# A nanobody against a PIG-L family deacetylase

The surface this nanobody covers on a PIG-L family deacetylase from Chloroflexota consists mainly of the end of a helix, the loop that follows it and the exposed edge of a β-strand. Every structure and outcome here comes from computer prediction, and none has been tested at the bench.

Target: MATDSLQRFSREPAPARAAIPIAPTSEHAPSRILVVFAHSDDAEFTSGGSIARWTDAGVSVGYVVCTDGSKGGDALELDDATMGELREAEQRAAAAILGVEEVFFLRHPDGGLSQVQHLKHELAGIIRRWRPERLLAWDPWRPYQLHPDHRAAGLAAIEAVLVAGNPRLFRDLAAKGLAAHRVEELYLFGTDYPDVWVDTSATFERKVAAISAHCSQTKLLTRWIEAMQRCNAAYGLACGCTYAEAFKVLRPFCEA

Starting nanobody: QVQLVESGGGLVQAGGSLRLSCGASGTISKIDGMGWYRQASGKQRELVASIVSNGLILYADSVKGRFTISRDNAKNTVYLQMNSLKPEDTAVYYCKAFIELEYGSRAYWGQGTQVTVSS

Modelled complex:
């Protein structure tokens, strides 16, 4: 009976192909990673163990937070501006706990990200400035993904990766010194089709600490640590470790 | 704008102690965290210790019980007391400060201070 619940949370992964470890080998490990997400706390819930593992190994990790998160929680006495400022403070604390190098707040209205016509252009500019080898984003193709901002952030990030790598696109950015840049790997979180698992057993407690910094959100949740343990343990079961996080990996430029 | 200056590095025999300090100066609105990283010759930079504005303190497993991080908020200064030093602690030690900016937050790094532990 408990095994059935674990399999539901694991999303019944493909047969356990050993994830390529995030190897400490010098010339093929990424040196710079950018995480693009919709709301404060997305990166911590989905990828906090992996981020901590990467920053502990000296990888530079940057965040792009697309919305102000102003619709999160049930504190109706707070206006959107106040909630947005609270969520930014929480995100800064969580980023510090995980060792993140830089945070960019785009501050688009929570719930309206699909209406932001210039989001792809903004993200392409940050990609060219940050020059990441790996980019993390929401899987926009996950079936029954109900939150439109997750889908919008993921799609915009994927499209921005492609256009940022094409020197003939967004030449206005190139004129400002933001030359084209090719992201080598795209890691999609929140996916039903993972093909890489990252062992986060050693960093799970750091993930919990970083999620806990989002007090305005976690105070409304009961037993969220147990739920997170169960979710990450289900991924770990699929790849032979205590806890894991899982990603769909794409290589958008097919290099030799 | 923001400058971090490390001091206190040097040569010491195994089993000895050193105290590193790092002061942050310039236009600083708020520091979300400060810490120490190290890079041994031929290796990647790694976290040693960090102190976050919410009070959380983090240590690498390799230094727990031997190193102590502390902070003087009035001086925007972080310290690393390093006891029971081992030859494998030999590295350049870098100070990091995670500082609030209008668009977000950004880490600033010092130029590094050499610590050499002789056997």
């Amino acid at each position: 009976m408990a095994t059935d619940s674990l399999q539901r949370f694991s999303r019944e992964p493909a047969p356990a192909r050993a994830a390529i470890p995030i190897a400490p080998t010098s010339e093929h490990a990424p040196s710079r990673i950018l995480v693009v997400f919709a709301h404060s706390d997305d990166a911590e819930f989905t990828s906090g163990g992996s981020i901590a593992r990467w920053t502990d190994a000296g990888v530079s990790v940057g965040y792009v937070v697309c919305t102000d998160g102003s619709k999160g929680g049930d504190a109706l006495e707070l206006d959107d501006a106040t909630m947005g400022e609270l969520r930014e403070a929480e995100q800064r604390a969580a980023a510090a706990i995980l060792g993140v190098e830089e945070v960019f707040f785009l501050r688009h209205p929570d719930g309206g990200l699909s209406q932001v016509q210039h989001l792809k252009h903004e993200l392409a500019g940050i990609i060219r400035r940050w020059r990441p080898e790996r980019l993390l984003a929401w899987d926009p193709w996950r079936p029954y993904q109900l939150h439109p901002d997750h889908r919008a952030a993921g799609l915009a990030a994927i499209e921005a990766v492609l256009v940022a790598g094409n020197p003939r696109l967004f030449r206005d950015l190139a004129a400002k010194g933001l030359a084209a840049h090719r992201v080598e790997e795209l890691y999609l979180f929140g996916t039903d089709y993972p093909d890489v698992w990252v062992d986060t057993s050693a960093t799970f407690e750091r993930k919990v600490a970083a999620i806990s910094a989002h007090c305005s959100q976690t105070k409304l949740l009961t037993r969220w640590i147990e739920a997170m343990q169960r979710c990450n343990a289900a991924y770990g079961l699929a790849c032979g470790c205590t806890y894991a996080e899982a990603f769909k990996v794409l290589r958008p430029f097919c290099e030799a | 704008q923001v400058q971090l200056v490390e001091s206190g590095g040097g040569l010491v025999q195994a089993g000895g102690s050193l105290r590193l300090s790092c002061g942050a100066s310039g236009t600083i609105s708020k520091i979300d965290g400060m810490g120490w990283y190290r890079q041994a010759s031929g290796k990647q930079r790694e976290l040693v210790a960090s102190i976050v504005s919410n009070g959380l303190i983090l240590y690498a497993d390799s230094v727990k019980g031997r190193f102590t991080i502390s902070r003087d908020n009035a001086k925007n200064t972080v310290y690393l007391q390093m006891n029971s030093l081992k030859p494998e602690d030999t590295a350049v030690y870098y100070c990091k400060a995670f500082i609030e900016l209008e668009y977000g937050s950004r880490a600033y790094w010092g130029q590094g201070t050499q610590v050499t532990v002789s056997s």

Residues are numbered sequentially along each chain, without an antibody numbering scheme. The binder's CDR3 runs along the target strand, with Y103, S105 and A107 making backbone hydrogen bonds to target F105, V103 and E101, respectively. Binder F98, V52 and L56 cover the helix around target A95, A96 and I97. All mutations are in the binder, and each is made in the current lead and compared with it.

## S105A

S105A, in CDR3, ranks better than the starting design. The serine hydrogen-bonds to target R92, whereas alanine packs against that arginine and keeps the backbone bond to target V103. Binder G104 also loses its hydrogen bond to R92. A small nonpolar side chain seems to suit this spot between helix and strand better than a hydroxyl. The mutant becomes the current lead.

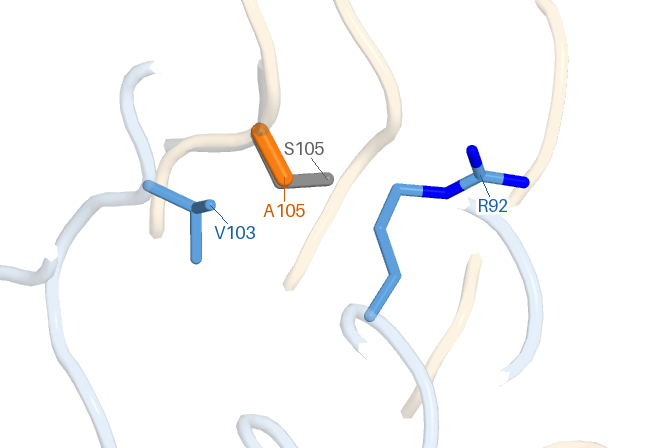
S105A beside target R92 and V103, with the old side chain in gray, the new one in orange and target residues in blue. Here and below, any dashes link polar atoms that lie close in one sampled model; the text goes by what most predictions agree on, which may be fewer bonds.

## L101V

L101V leaves predicted binding unchanged. Neither leucine nor valine makes a lasting target contact from this CDR3 position, which probably explains why the shorter side chain matters so little. Binder F98 stops packing on target R92 at no apparent cost. The lead keeps its leucine.

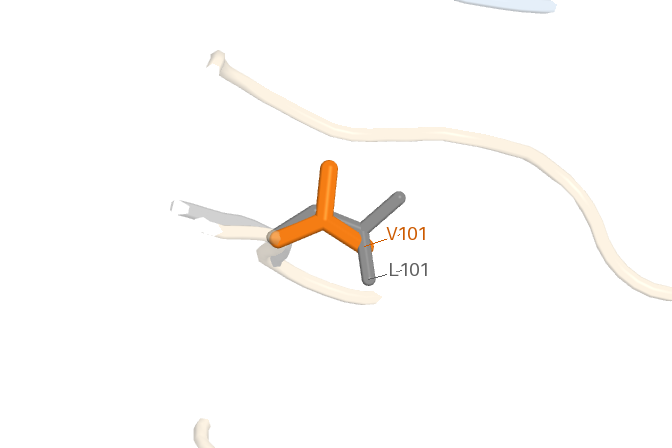
L101V, with no target residue near enough to be drawn.

## F98Y

With F98Y, predicted affinity falls. The CDR3 phenylalanine lies against target R92, A95, A96, E101 and V103, bridging helix and strand. Tyrosine gains a hydrogen bond to the backbone of target V100 but gives up R92 and V103, and binder W109 loses its hydrogen bond to target E101. Accommodating the hydroxyl may shift the ring out of a good nonpolar fit.

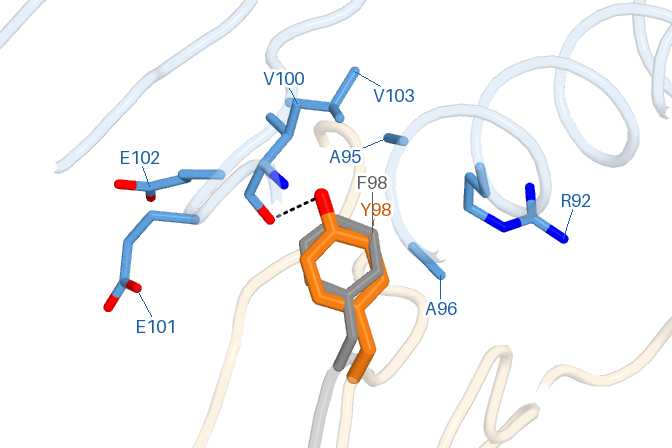
F98Y among target R92, A95, A96, V100, E101 and V103.

## A107F

A107F is predicted to weaken binding. Phenylalanine keeps this CDR3 position's backbone bond and packing with target E101, and extends onto target G99 and V100. However, binder F98 and W109 both lose contact with E101. The rigid ring probably crowds its neighbors enough to outweigh the surface it adds.

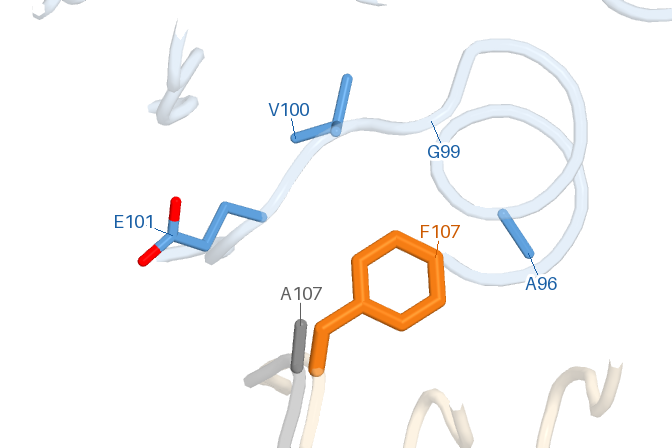
A107F next to target G99, V100 and E101.

## G33Y

The G33Y mutant ranks worse. In CDR1, glycine only grazes target A96, while tyrosine packs against it. Elsewhere, binder L58 leaves target R206 and binder W109 loses its bond to target E101. Those distant changes suggest that the ring nudges the whole nanobody out of position.

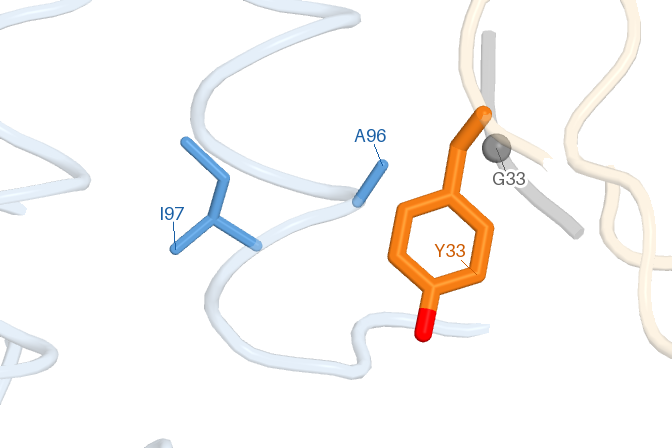
G33Y beside target A96 and I97.

## R106G

R106G makes no appreciable difference to predicted affinity. The CDR3 arginine packs on target E102 but also sits near the like charge of target R129. Glycine removes both interactions and just brushes target E101 and E102, while binder A105 gains packing on target V103. The arginine's benefits and costs may roughly cancel, and it stays in the lead.

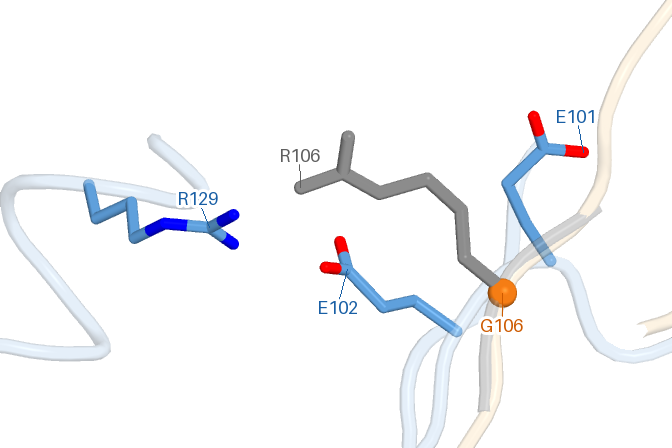
R106G near target E101, E102 and R129.

## R106Y

Predicted binding is sharply reduced by R106Y. The mutant cannot be placed on the target with confidence, so there are no new contacts to interpret. Since both arginine and glycine are tolerated, one possibility is that a broad, stiff ring fits poorly beside target E102.

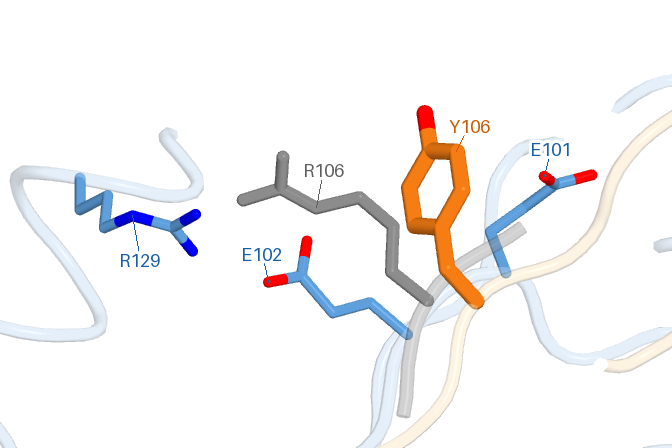
R106Y with target E101, E102 and R129.

## G104K

G104K ranks far worse. This CDR3 glycine sits between the strand-pairing residues Y103 and A105, making only light contact with the target. Lysine forms a salt bridge with target E102 and packs on target F104, but it also approaches the positive charge of target R129. Binder Y103 loses its hydrogen bond and packing with target E102. The salt bridge thus appears to come at the expense of the existing fit.

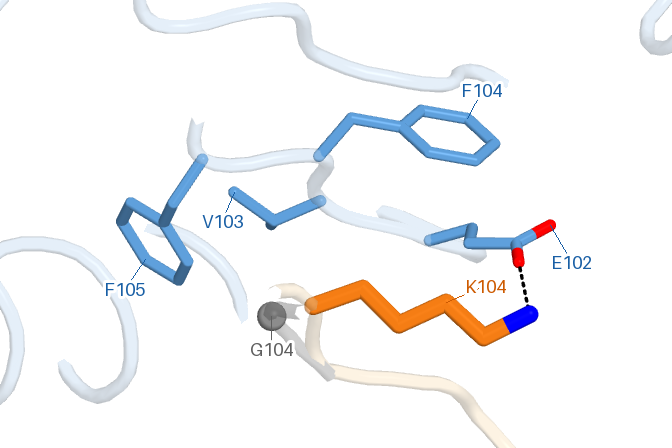
G104K against target E102, V103, F104 and F105.

## A107R

A107R ranks level with the current lead and is not carried forward. Arginine preserves the backbone bond and packing with target E101 and adds a salt bridge to it, while binder W109 loses its bond to the same glutamate. This looks like an even trade. It also suggests that phenylalanine's problem here is shape or chemistry more than size, since a long, flexible side chain fits.

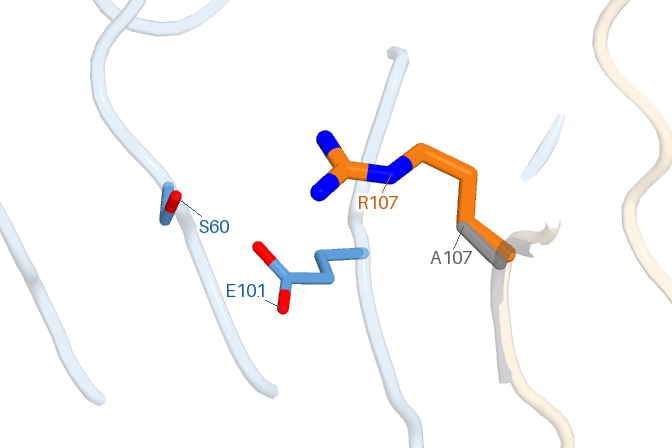
A107R near target S60 and E101.

## A105R

A105R brings a large fall in predicted affinity. Alanine packs on target R92 and pairs with the backbone of target V103, but the arginine mutant has no reliable binding mode. A long, positive side chain is likely both too large for this space and repelled by R92.

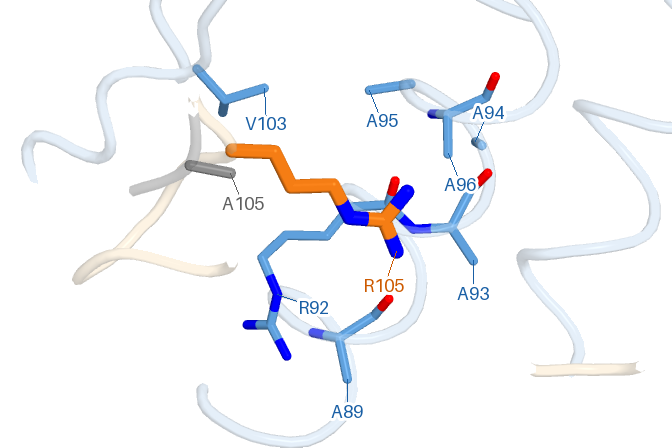
A105R laid onto the earlier design's pose, near target R92, A95, A96 and V103.

## G33K

Predicted binding is reduced with G33K. Where glycine hardly reaches target A96, lysine packs on it and hydrogen-bonds to its backbone. Meanwhile, binder L58 loses target I97 and binder F98 loses target V103. As with tyrosine, a local gain comes with losses elsewhere, suggesting that glycine lets the nanobody sit close to the helix.

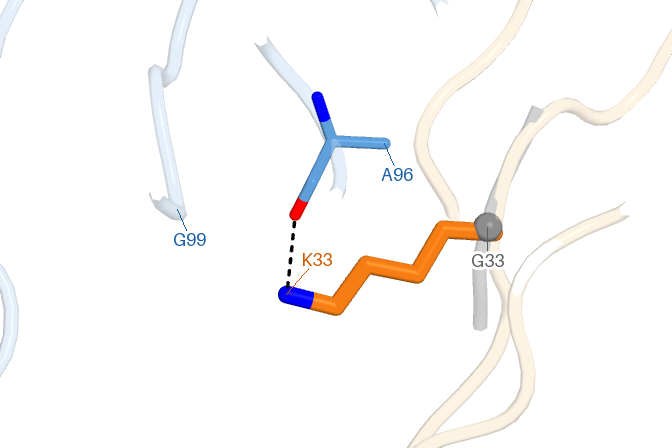
G33K beside target A96 and G99.

## F98R

F98R ranks below the current lead. Arginine retains packing on target A95 and A96 and hydrogen-bonds to the backbone of target R92 and V100, but lacks the ring's packing on target E101 and V103. Binder D32 also loses a salt bridge with target R92. Together with F98Y, this suggests that backbone hydrogen bonds are a poor substitute for phenylalanine's nonpolar fit.

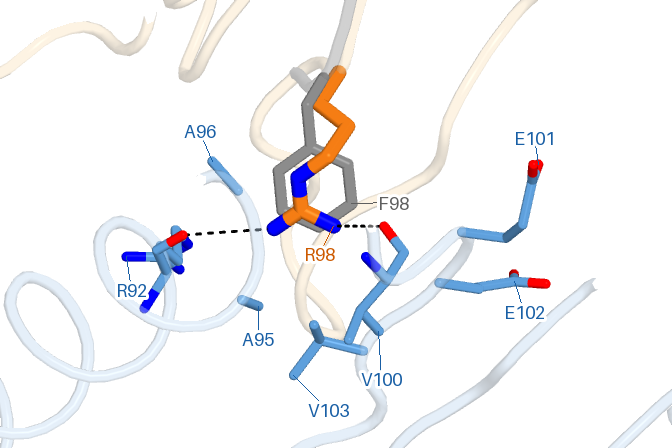
F98R among target R92, A95, A96, V100, E101 and V103.

## K30W

Predicted affinity holds steady with K30W. The CDR1 lysine lies near the like charge of target R92, and tryptophan removes that pairing while scarcely contacting the arginine. The repulsion is probably weak at this edge of the interface. The lead retains lysine.

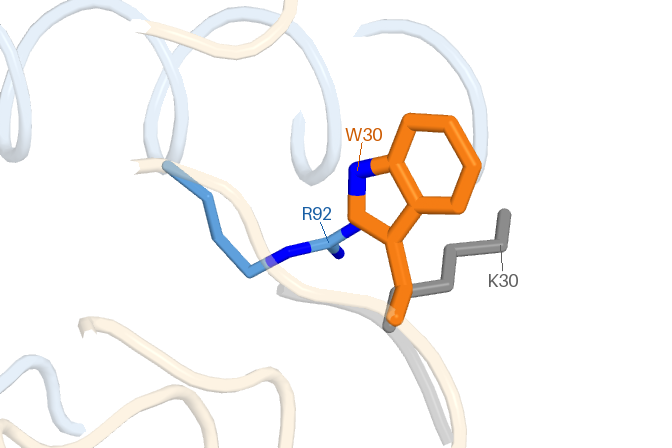
K30W near target R92.

## L58E

L58E has essentially no effect on predicted binding. The CDR2 leucine packs on target I97 and R206. Glutamate keeps only the packing on R206 and forms no salt bridge with it, while framework residue L47 gains contact with target D56. The position appears permissive, and leucine stays.

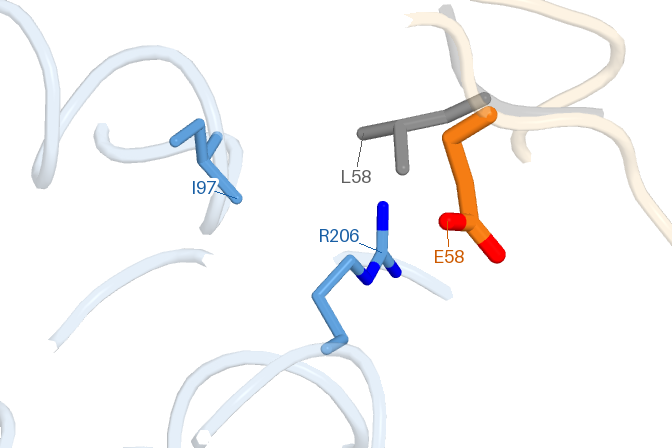
L58E beside target I97 and R206.

## G104P

G104P is predicted to weaken binding greatly. Glycine lies lightly against the target strand, whereas the proline mutant yields no dependable complex. Proline restricts the backbone and removes an amide hydrogen, which could disrupt the neighboring strand pairing. Given the lysine result, this position probably needs glycine's small size or conformational freedom.

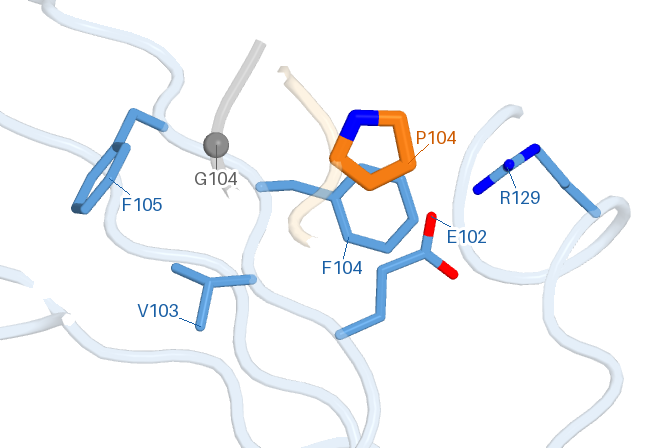
G104P laid onto the earlier design's pose, beside target E102, V103, F104 and F105.

## D32L

D32L improves predicted binding. The CDR1 aspartate packs on target R92 and forms a salt bridge with it, while leucine keeps only the packing. Binder L47 gains packing and a backbone hydrogen bond with target D56, and binder F98 trades target R92 for V100. Binder K30 moves away from R92, and binder L58 leaves target I97.

Leucine may suit the aliphatic part of the arginine and spare the cost of stripping water from a carboxylate, though the wider resettling could also contribute. The mutant, now S105A/D32L, becomes the current lead.

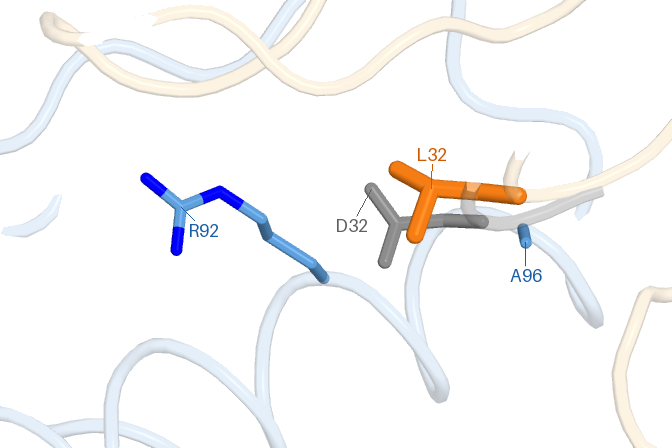
D32L beside target R92 and A96.

## Y103R

With Y103R, predicted binding is unchanged. The CDR3 tyrosine hydrogen-bonds to target E102 and packs along target E102, V103 and F104. Arginine gives these up but keeps the backbone pairing with target F105. It adds hydrogen bonds to the backbone of target F105 and L106 and packs on target R107 despite their like charges, while binder R106 gains a salt bridge with target E102. The exchanges seem to balance, and tyrosine stays.

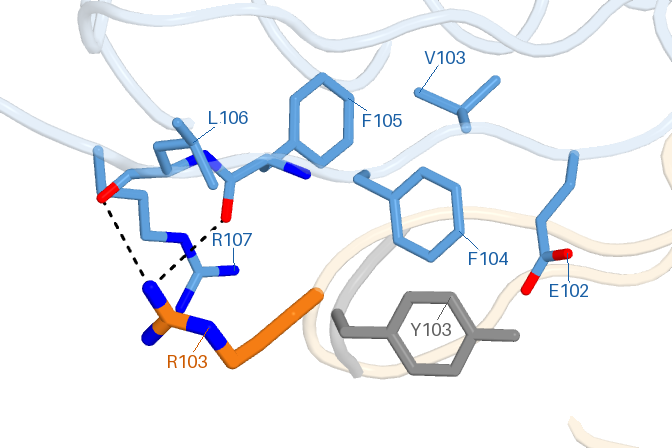
Y103R along target E102, F104, F105, L106 and R107.

## The S105A/D32L design

The best design of the run is S105A/D32L, which ranks better than the starting nanobody and has a confidently predicted interface.

Final nanobody: QVQLVESGGGLVQAGGSLRLSCGASGTISKILGMGWYRQASGKQRELVASIVSNGLILYADSVKGRFTISRDNAKNTVYLQMNSLKPEDTAVYYCKAFIELEYGARAYWGQGTQVTVSS

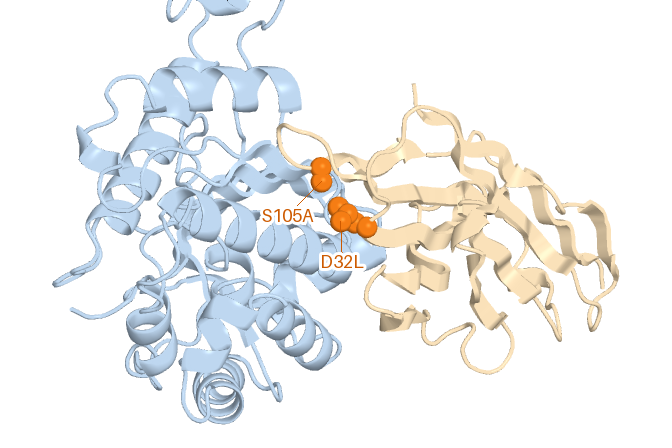
The whole final complex, with the target in pale blue, the binder in pale orange and the side chains changed by S105A/D32L as orange spheres.

## What the target asks of a binder

The predictions favor a CDR3 that pairs with the target's strand edge through the backbone of binder positions 103, 105 and 107. They favor glycine at 104 and alanine at 105, while 103 accepts tyrosine or arginine and 107 accepts alanine or arginine.

Over the target helix, they favor phenylalanine at binder position 98, glycine at 33 and leucine over aspartate at 32. Binder V52 and L56 add nonpolar packing there, and R45, L47, K96, E100, E102 and W109 supply polar contacts, although none of these is varied here. Binder positions 30, 58 and 101 tolerate the substitutions tried.

The changes to avoid, by these predictions, are bulk at binder positions 33, 104 and 105, proline at 104, aromatic rings at 106 and 107, and polar replacements for F98. On this surface, a new hydrogen bond or salt bridge is not expected to help if it disturbs the close fit against helix and strand.